# Reshaping a nanobody against a Microviridae nonstructural protein

The target is a nonstructural protein from an unclassified Microviridae virus, possibly just one domain of it. The binder is a nanobody, numbered sequentially along its chain.

Target sequence: MIIVSIKDLVADSFFEPKISANEAAAKRDFKLITTQPSDSLLYQRAEDFQMWKLGTWDNRTGTITMEPKLLEQGVKNDLRKQN

Starting nanobody: QVQLQESGGGLVQAGGSLRLSCAASGRTDSISYMGWFRQAPGTEREFVAAIRWSNGAAYYADSVKGRFTISIDKAKNTVYLQMNSLKPEDTAVYYCAATKRSSAYGGVSYWGQGTQVTVSS

Computed backbone of the complex, before any changes:
């Protein structure tokens, strides 16, 4: 499993970390949050956020290994209605 | 758990200014972002501005950037929206919004009841 967090580029800070099964799952979840229309700031200002891998989590041993890596850059949405 | 009360709306001439206030009460230690949305008749609610509670980082919709300024007074648990160079297109009900820290990936957790802003030409 991996440890992930969204970085807020305007605030220059990371959200509280979460566990993800793998990089592909983290990227998919980030793309859904940033591209699916909602009142979330992650959709409204998607270009201000990034998905990061922070490291790995081994739940057999309780070991955390630091491995920071940018997974996905948020992309500005077209905020016009999509009817 | 959190109540939001807007004030400062009204009627103003185009080119004028207004300042909106949003006072937060209740479990305000749980808030990560506060901000403003607006809704004109026959349109969907749209994002205006947000501010990060912890450090004052501010975010703006493109349509208001350079004209509107969001700020926070943590001692009063209050967020302000200074609206300058107002246009008729800014006419809407303005809603205060807050996002819980535990739902930071999610959308707005608390809404105010709204305050009317009307900009006449």
């Amino acid at each position: 499993m991996i440890i992930v967090s969204i970085k807020d580029l305007v605030a220059d800070s990371f959200f509280e970390p979460k566990i993800s099964a793998n990089e592909a799952a983290a990227k998919r979840d980030f793309k859904l949050i940033t591209t699916q229309p909602s009142d979330s700031l992650l959709y409204q200002r998607a270009e201000d956020f990034q998905m990061w891998k922070l490291g790995t989590w081994d739940n057999r041993t309780g070991t955390i290994t630091m491995e920071p890596k940018l997974l996905e850059q948020g992309v500005k949405n077209d905020l016009r209605k999509q009817n | 758990q959190v109540q939001l009360q807007e004030s400062g709306g009204g009627l103003v001439q185009a080119g004028g200014s207004l300042r909106l206030s949003c006072a937060a009460s209740g479990r305000t230690d749980s808030i990560s972002y506060m901000g403003w949305f607006r809704q004109a008749p026959g349109t969907e609610r749209e994002f205006v501005a947000a501010i990060r509670w912890s450090n004052g980082a501010a975010y703006y919709a493109d349509s208001v950037k350079g004209r509107f300024t969001i700020s926070i007074d943590k001692a009063k648990n209050t967020v302000y929206l200074q609206m300058n160079s107002l246009k008729p297109e800014d006419t809407a009900v303005y809603y205060c919004a807050a996002t819980k820290r535990s739902s930071a990936y999610g959308g707005v957790s608390y809404w105010g009841q709204g305050t009317q802003v009307t900009v006449s030409s």

Every structure here, and every call on whether binding rises, falls or holds, is computed rather than measured.

At the start, the binder's Y33 (CDR1), R52 and Y59 (both CDR2) converge on target D8. In CDR3, Y105 lies against target I6, F15, K18 and I33. The framework joins in: F47 covers target L41, Q44 and R45, while D62 forms salt bridges with target R45 and K76. Each round modifies the best design so far, the incumbent.

## Round 1: Y59D

What verdict would you give Y59D?

Result: Unfavourable; predicted binding goes down.

The tyrosine hydrogen-bonds to target D8 and rests against V10 and L41. Aspartate gives that up and sits near the like-charged target D48. It gains a salt bridge to target R45, but binder D62 loses its own, so the trade looks poor.

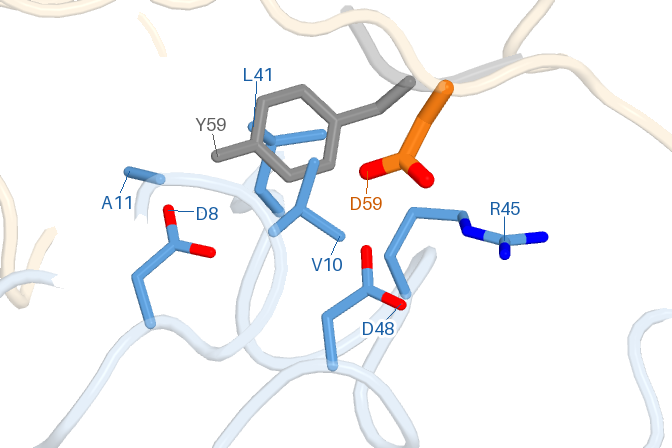
Y59D near target D8, R45 and D48, with the old side chain gray, the new one orange and target residues blue. Only one of the repeated predictions is pictured each time, with dashes for its possible hydrogen bonds; a bond that most other predictions lack is treated as absent in the text.

## Round 2: G107R

Does G107R strengthen binding?

Result: No, predicted binding stays about the same.

This CDR3 glycine only grazes target D39 and S40, and arginine does little more, forming no salt bridge. Some binder contacts with target F15 and I6 fade without evident cost.

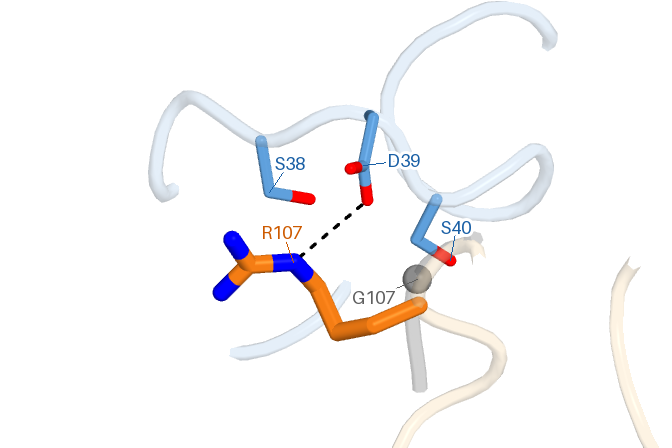
G107R beside target S38, D39 and S40.

## Round 3: Y59H and Y105L

Do Y59H and Y105L improve binding?

Result: Yes, in the prediction, and this becomes the incumbent.

Histidine keeps the hydrogen bond to target D8, adds one to D48 and reaches F49. Its two ring nitrogens plausibly suit a site between carboxylates. Leucine trades target K18 and I33 for L42, staying against the greasy I6 and F15. Either substitution could supply the gain.

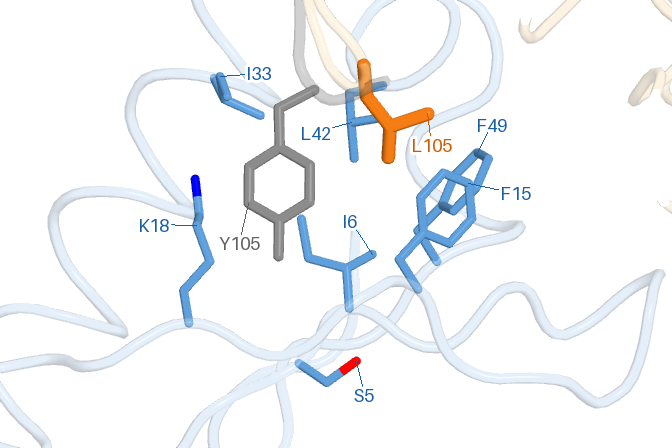
Y105L among target I6, F15, K18, I33 and L42.

## Round 4: A57R and A58S

What do A57R and A58S do to binding?

Result: Nothing notable; modelled binding holds steady.

In CDR2, arginine keeps alanine's contact with target A11 and hydrogen-bonds to the V10 backbone, while serine remains at the fringe. Binder L105 loses its backbone hydrogen bond to target S40, perhaps offsetting the gains.

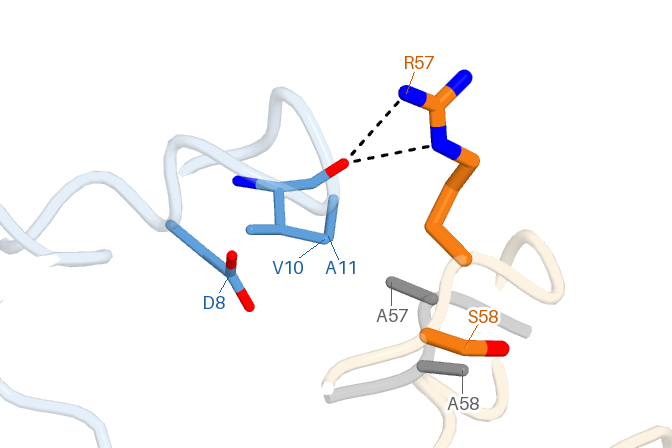
A57R and A58S near target D8, V10 and A11.

## Round 5: A57P

What would you expect from A57P?

Result: Expect stronger binding, probably; the proline is carried forward.

Position 57 shifts its contact from target A11 to V10. Elsewhere, binder R101 gains a salt bridge to target E16, and L105 reaches target I33. Proline offers a compact nonpolar surface and may also steady CDR2.

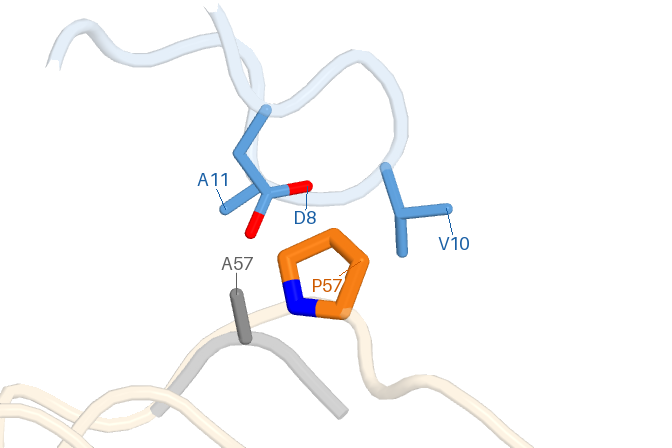
A57P near target D8, V10 and A11.

## Round 6: Y33F, A50V, R52H and P57I

How would you judge Y33F, A50V, R52H and P57I together?

Result: Unfavourable; predicted binding falls sharply.

Phenylalanine lacks the hydroxyl that bonds to target D8, and H52 abandons arginine's contacts with target A11 and S13. Binder V50 and I57 still touch target L41 and V10, respectively. Lost polar contacts are plausible culprits, though no substitution is isolated.

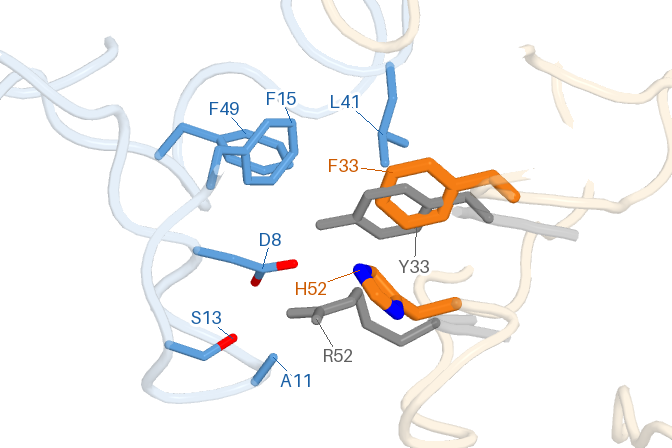
Y33F and R52H near target D8, A11, S13 and F15.

## Round 7: R52Y, H59Y, R101K and G106S

Do R52Y, H59Y, R101K and G106S strengthen binding?

Result: No, computed binding gets much weaker.

Binder Y52 swaps a hydrogen bond to target S13 for one to D8, but Y59 forfeits target D48 and F49. The lysine drops arginine's salt bridge to target E16, and the serine stays peripheral. Blame is hard to assign.

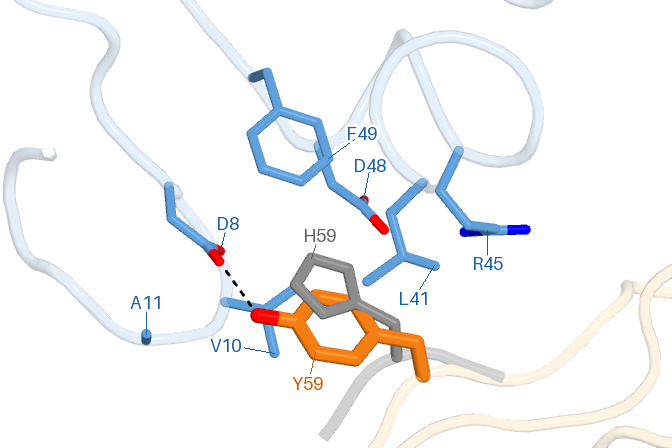
H59Y among target D8, V10, L41, D48 and F49.

## Round 8: P57F, A58L, R101K and L105I

Do P57F, A58L, R101K and L105I improve binding?

Result: No, they make predicted binding far worse.

The variant has no reliable placement on the target, so new contacts cannot be read. Extra bulk in CDR2, near target V10, is one possible cause.

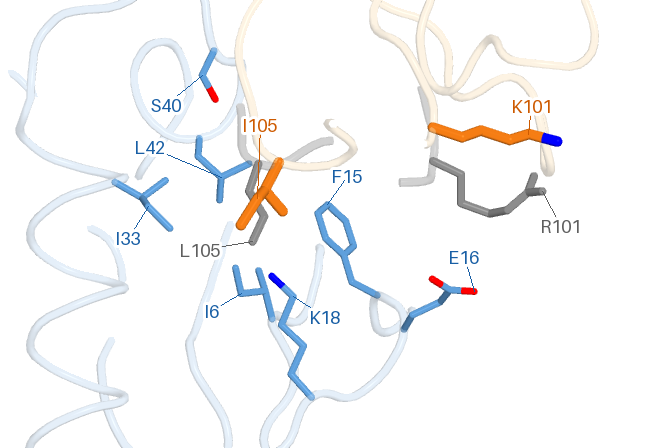
L105I and R101K with target I6, F15, E16, I33 and L42.

## Round 9: R52Y and H59Y

What do R52Y and H59Y do to binding?

Result: They greatly weaken it in the model.

This pair reproduces round 7's drop without the other substitutions. Again position 59 lets go of target D48 and F49. Both new tyrosines bond to target D8 while binder Y33 loses its bond there, which hints at crowding.

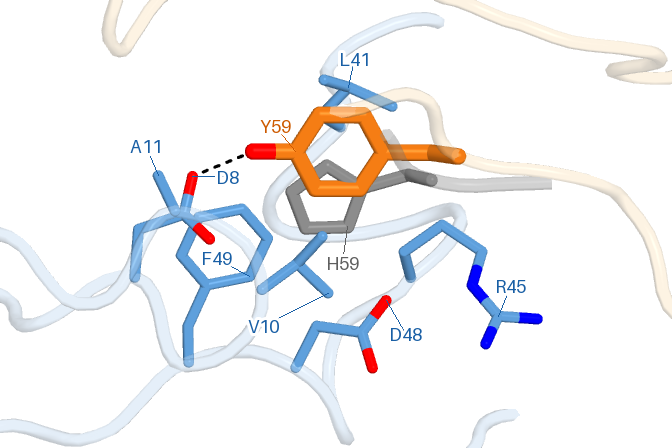
H59Y with target D8, L41, D48 and F49.

## Round 10: G107L

What would you expect if G107L were applied?

Result: Expect roughly unchanged binding.

Leucine settles against target S40, and binder G106 gains a backbone hydrogen bond to that serine. With arginine also neutral here, position 107 seems a tolerant edge.

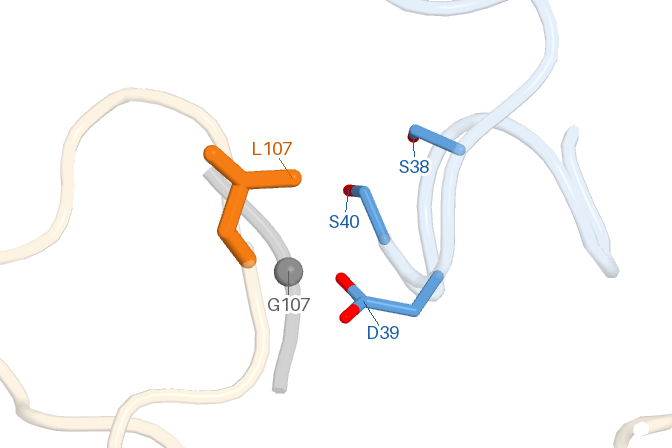
G107L beside target S38, D39 and S40.

## Round 11: H59Y and V108Y

What is your verdict on H59Y with V108Y?

Result: Unfavourable; predicted binding drops steeply.

Position 59 again loses target D48 and F49. In CDR3, Y108 touches target D39 but lacks valine's backbone hydrogen bond to it. New salt bridges to target D8 and D39 do not compensate. H59Y is common to rounds 7, 9 and 11, making it a suspect, though never tried alone.

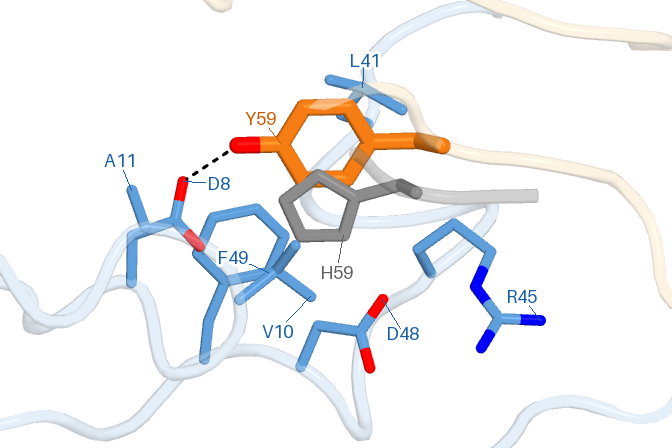
H59Y near target D8, R45, D48 and F49.

## Round 12: H59V, L105F, G107L and V108R

Do H59V, L105F, G107L and V108R strengthen binding?

Result: No, binding is predicted to be far weaker.

No trustworthy bound arrangement emerges. Valine cannot supply histidine's hydrogen bonds to target D8 and D48, but the CDR3 changes could also contribute.

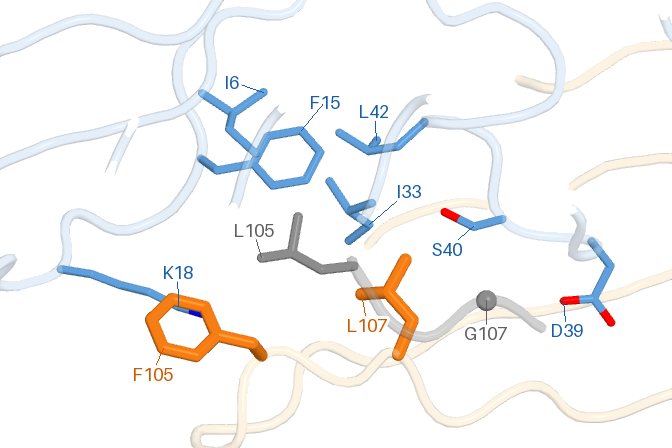
L105F and G107L laid onto the earlier design's pose, near target F15, I33, S40 and L42.

## Round 13: A58I

Does A58I improve binding?

Result: No, computed binding is much worse.

Both side chains merely brush target V10. However, binder P57 slips from target V10 to A11, and R101 loses its bridge to target E16. The branched side chain may disturb CDR2, though the contacts hardly explain so large a drop.

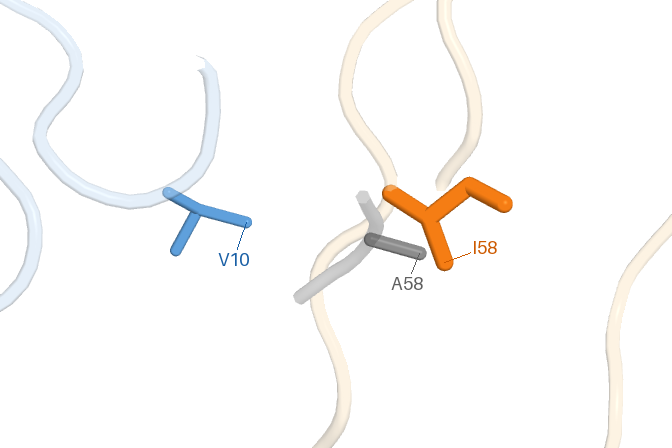
A58I beside target V10.

## Round 14: S32Y, R52Y, N55G and L105V

What do S32Y, R52Y, N55G and L105V do to binding?

Result: They strengthen predicted binding, giving a new incumbent.

Binder Y32 reaches target F15, where serine had no steady contact. Y52 bonds to target D8 and lies against A11 and F15, while binder Y33 redirects its hydrogen bond from D8 to the target's L41 backbone. Binder V105 gives up target I6 but keeps F15, I33 and L42. Position 55 stays off the interface.

Credit cannot be divided, but R52Y evidently fits here, with H59 retained, unlike in rounds 7 and 9.

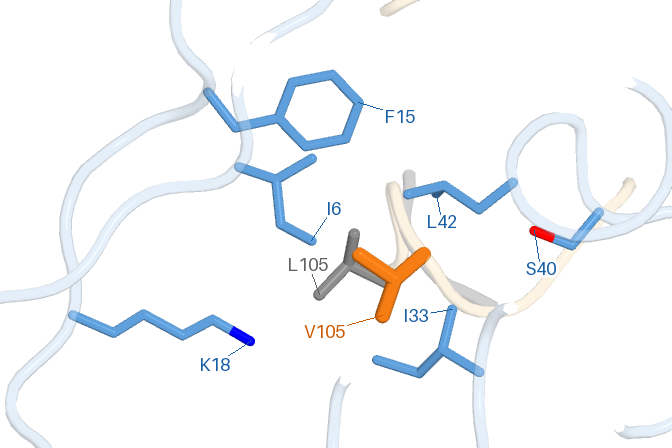
L105V among target I6, F15, I33 and L42.

## Round 15: R101K

What would you expect from R101K alone?

Result: Expect about the same binding.

In this incumbent, binder R101 no longer holds target E16, and lysine finds no lasting contact either. The swap preserves charge and apparently has little to disrupt.

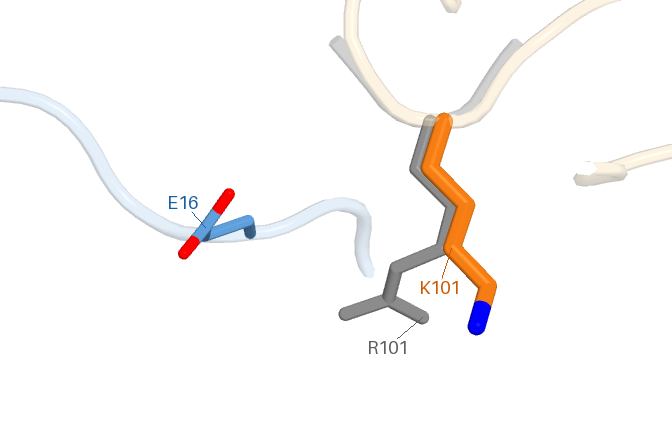
R101K with target E16.

## Round 16: Y33W and Y52P

What verdict would you give Y33W with Y52P?

Result: Unfavourable; modelled binding goes down.

Tryptophan touches target D8 and L41 but loses the hydrogen bond to the L41 backbone. Proline surrenders tyrosine's hold on target D8, A11 and F15. Either loss could account for the decline.

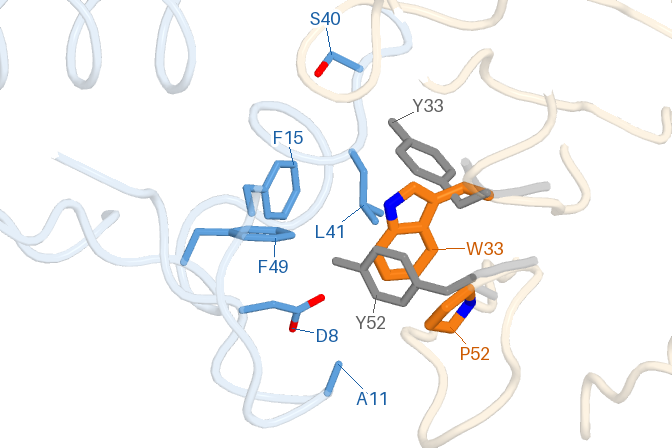
Y33W and Y52P near target D8, A11, F15 and L41.

## What this target wants

The best design comes from round 14. It carries S32Y, R52Y, N55G, A57P, Y59H and Y105V, has a confidently modelled interface, and is predicted to bind far better than the start.

Final nanobody: QVQLQESGGGLVQAGGSLRLSCAASGRTDSIYYMGWFRQAPGTEREFVAAIYWSGGPAHYADSVKGRFTISIDKAKNTVYLQMNSLKPEDTAVYYCAATKRSSAVGGVSYWGQGTQVTVSS

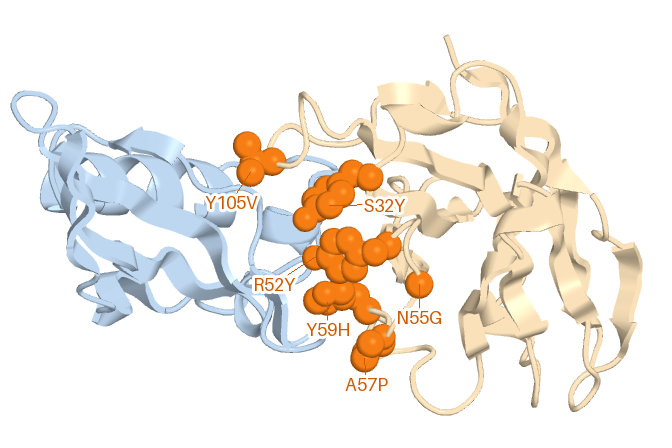
The final complex, with the target pale blue, the binder pale orange and side chains that differ from the start as orange spheres.

The predictions favor hydrogen-bonding rings around target D8: histidine at binder position 59, which also reaches target D48, and tyrosine at 52 alongside it. For the target's nonpolar surface, they favor tyrosines at binder 32 and 33 against F15 and L41, and a modest aliphatic residue at 105 against F15, I33 and L42. These preferences come from combined substitutions; only proline at 57, beside target V10, gives a predicted gain by itself.

The best model also retains binder F47 over the target's L41 helix, D62 paired with target R45 and K76, and V108's backbone bond to target D39. Binder 107 appears tolerant, and 101 accepts lysine.

The predictions argue against aspartate at binder 59, bulky branched residues at 58, and combinations that replace H59 or leave position 52 out of reach of the target.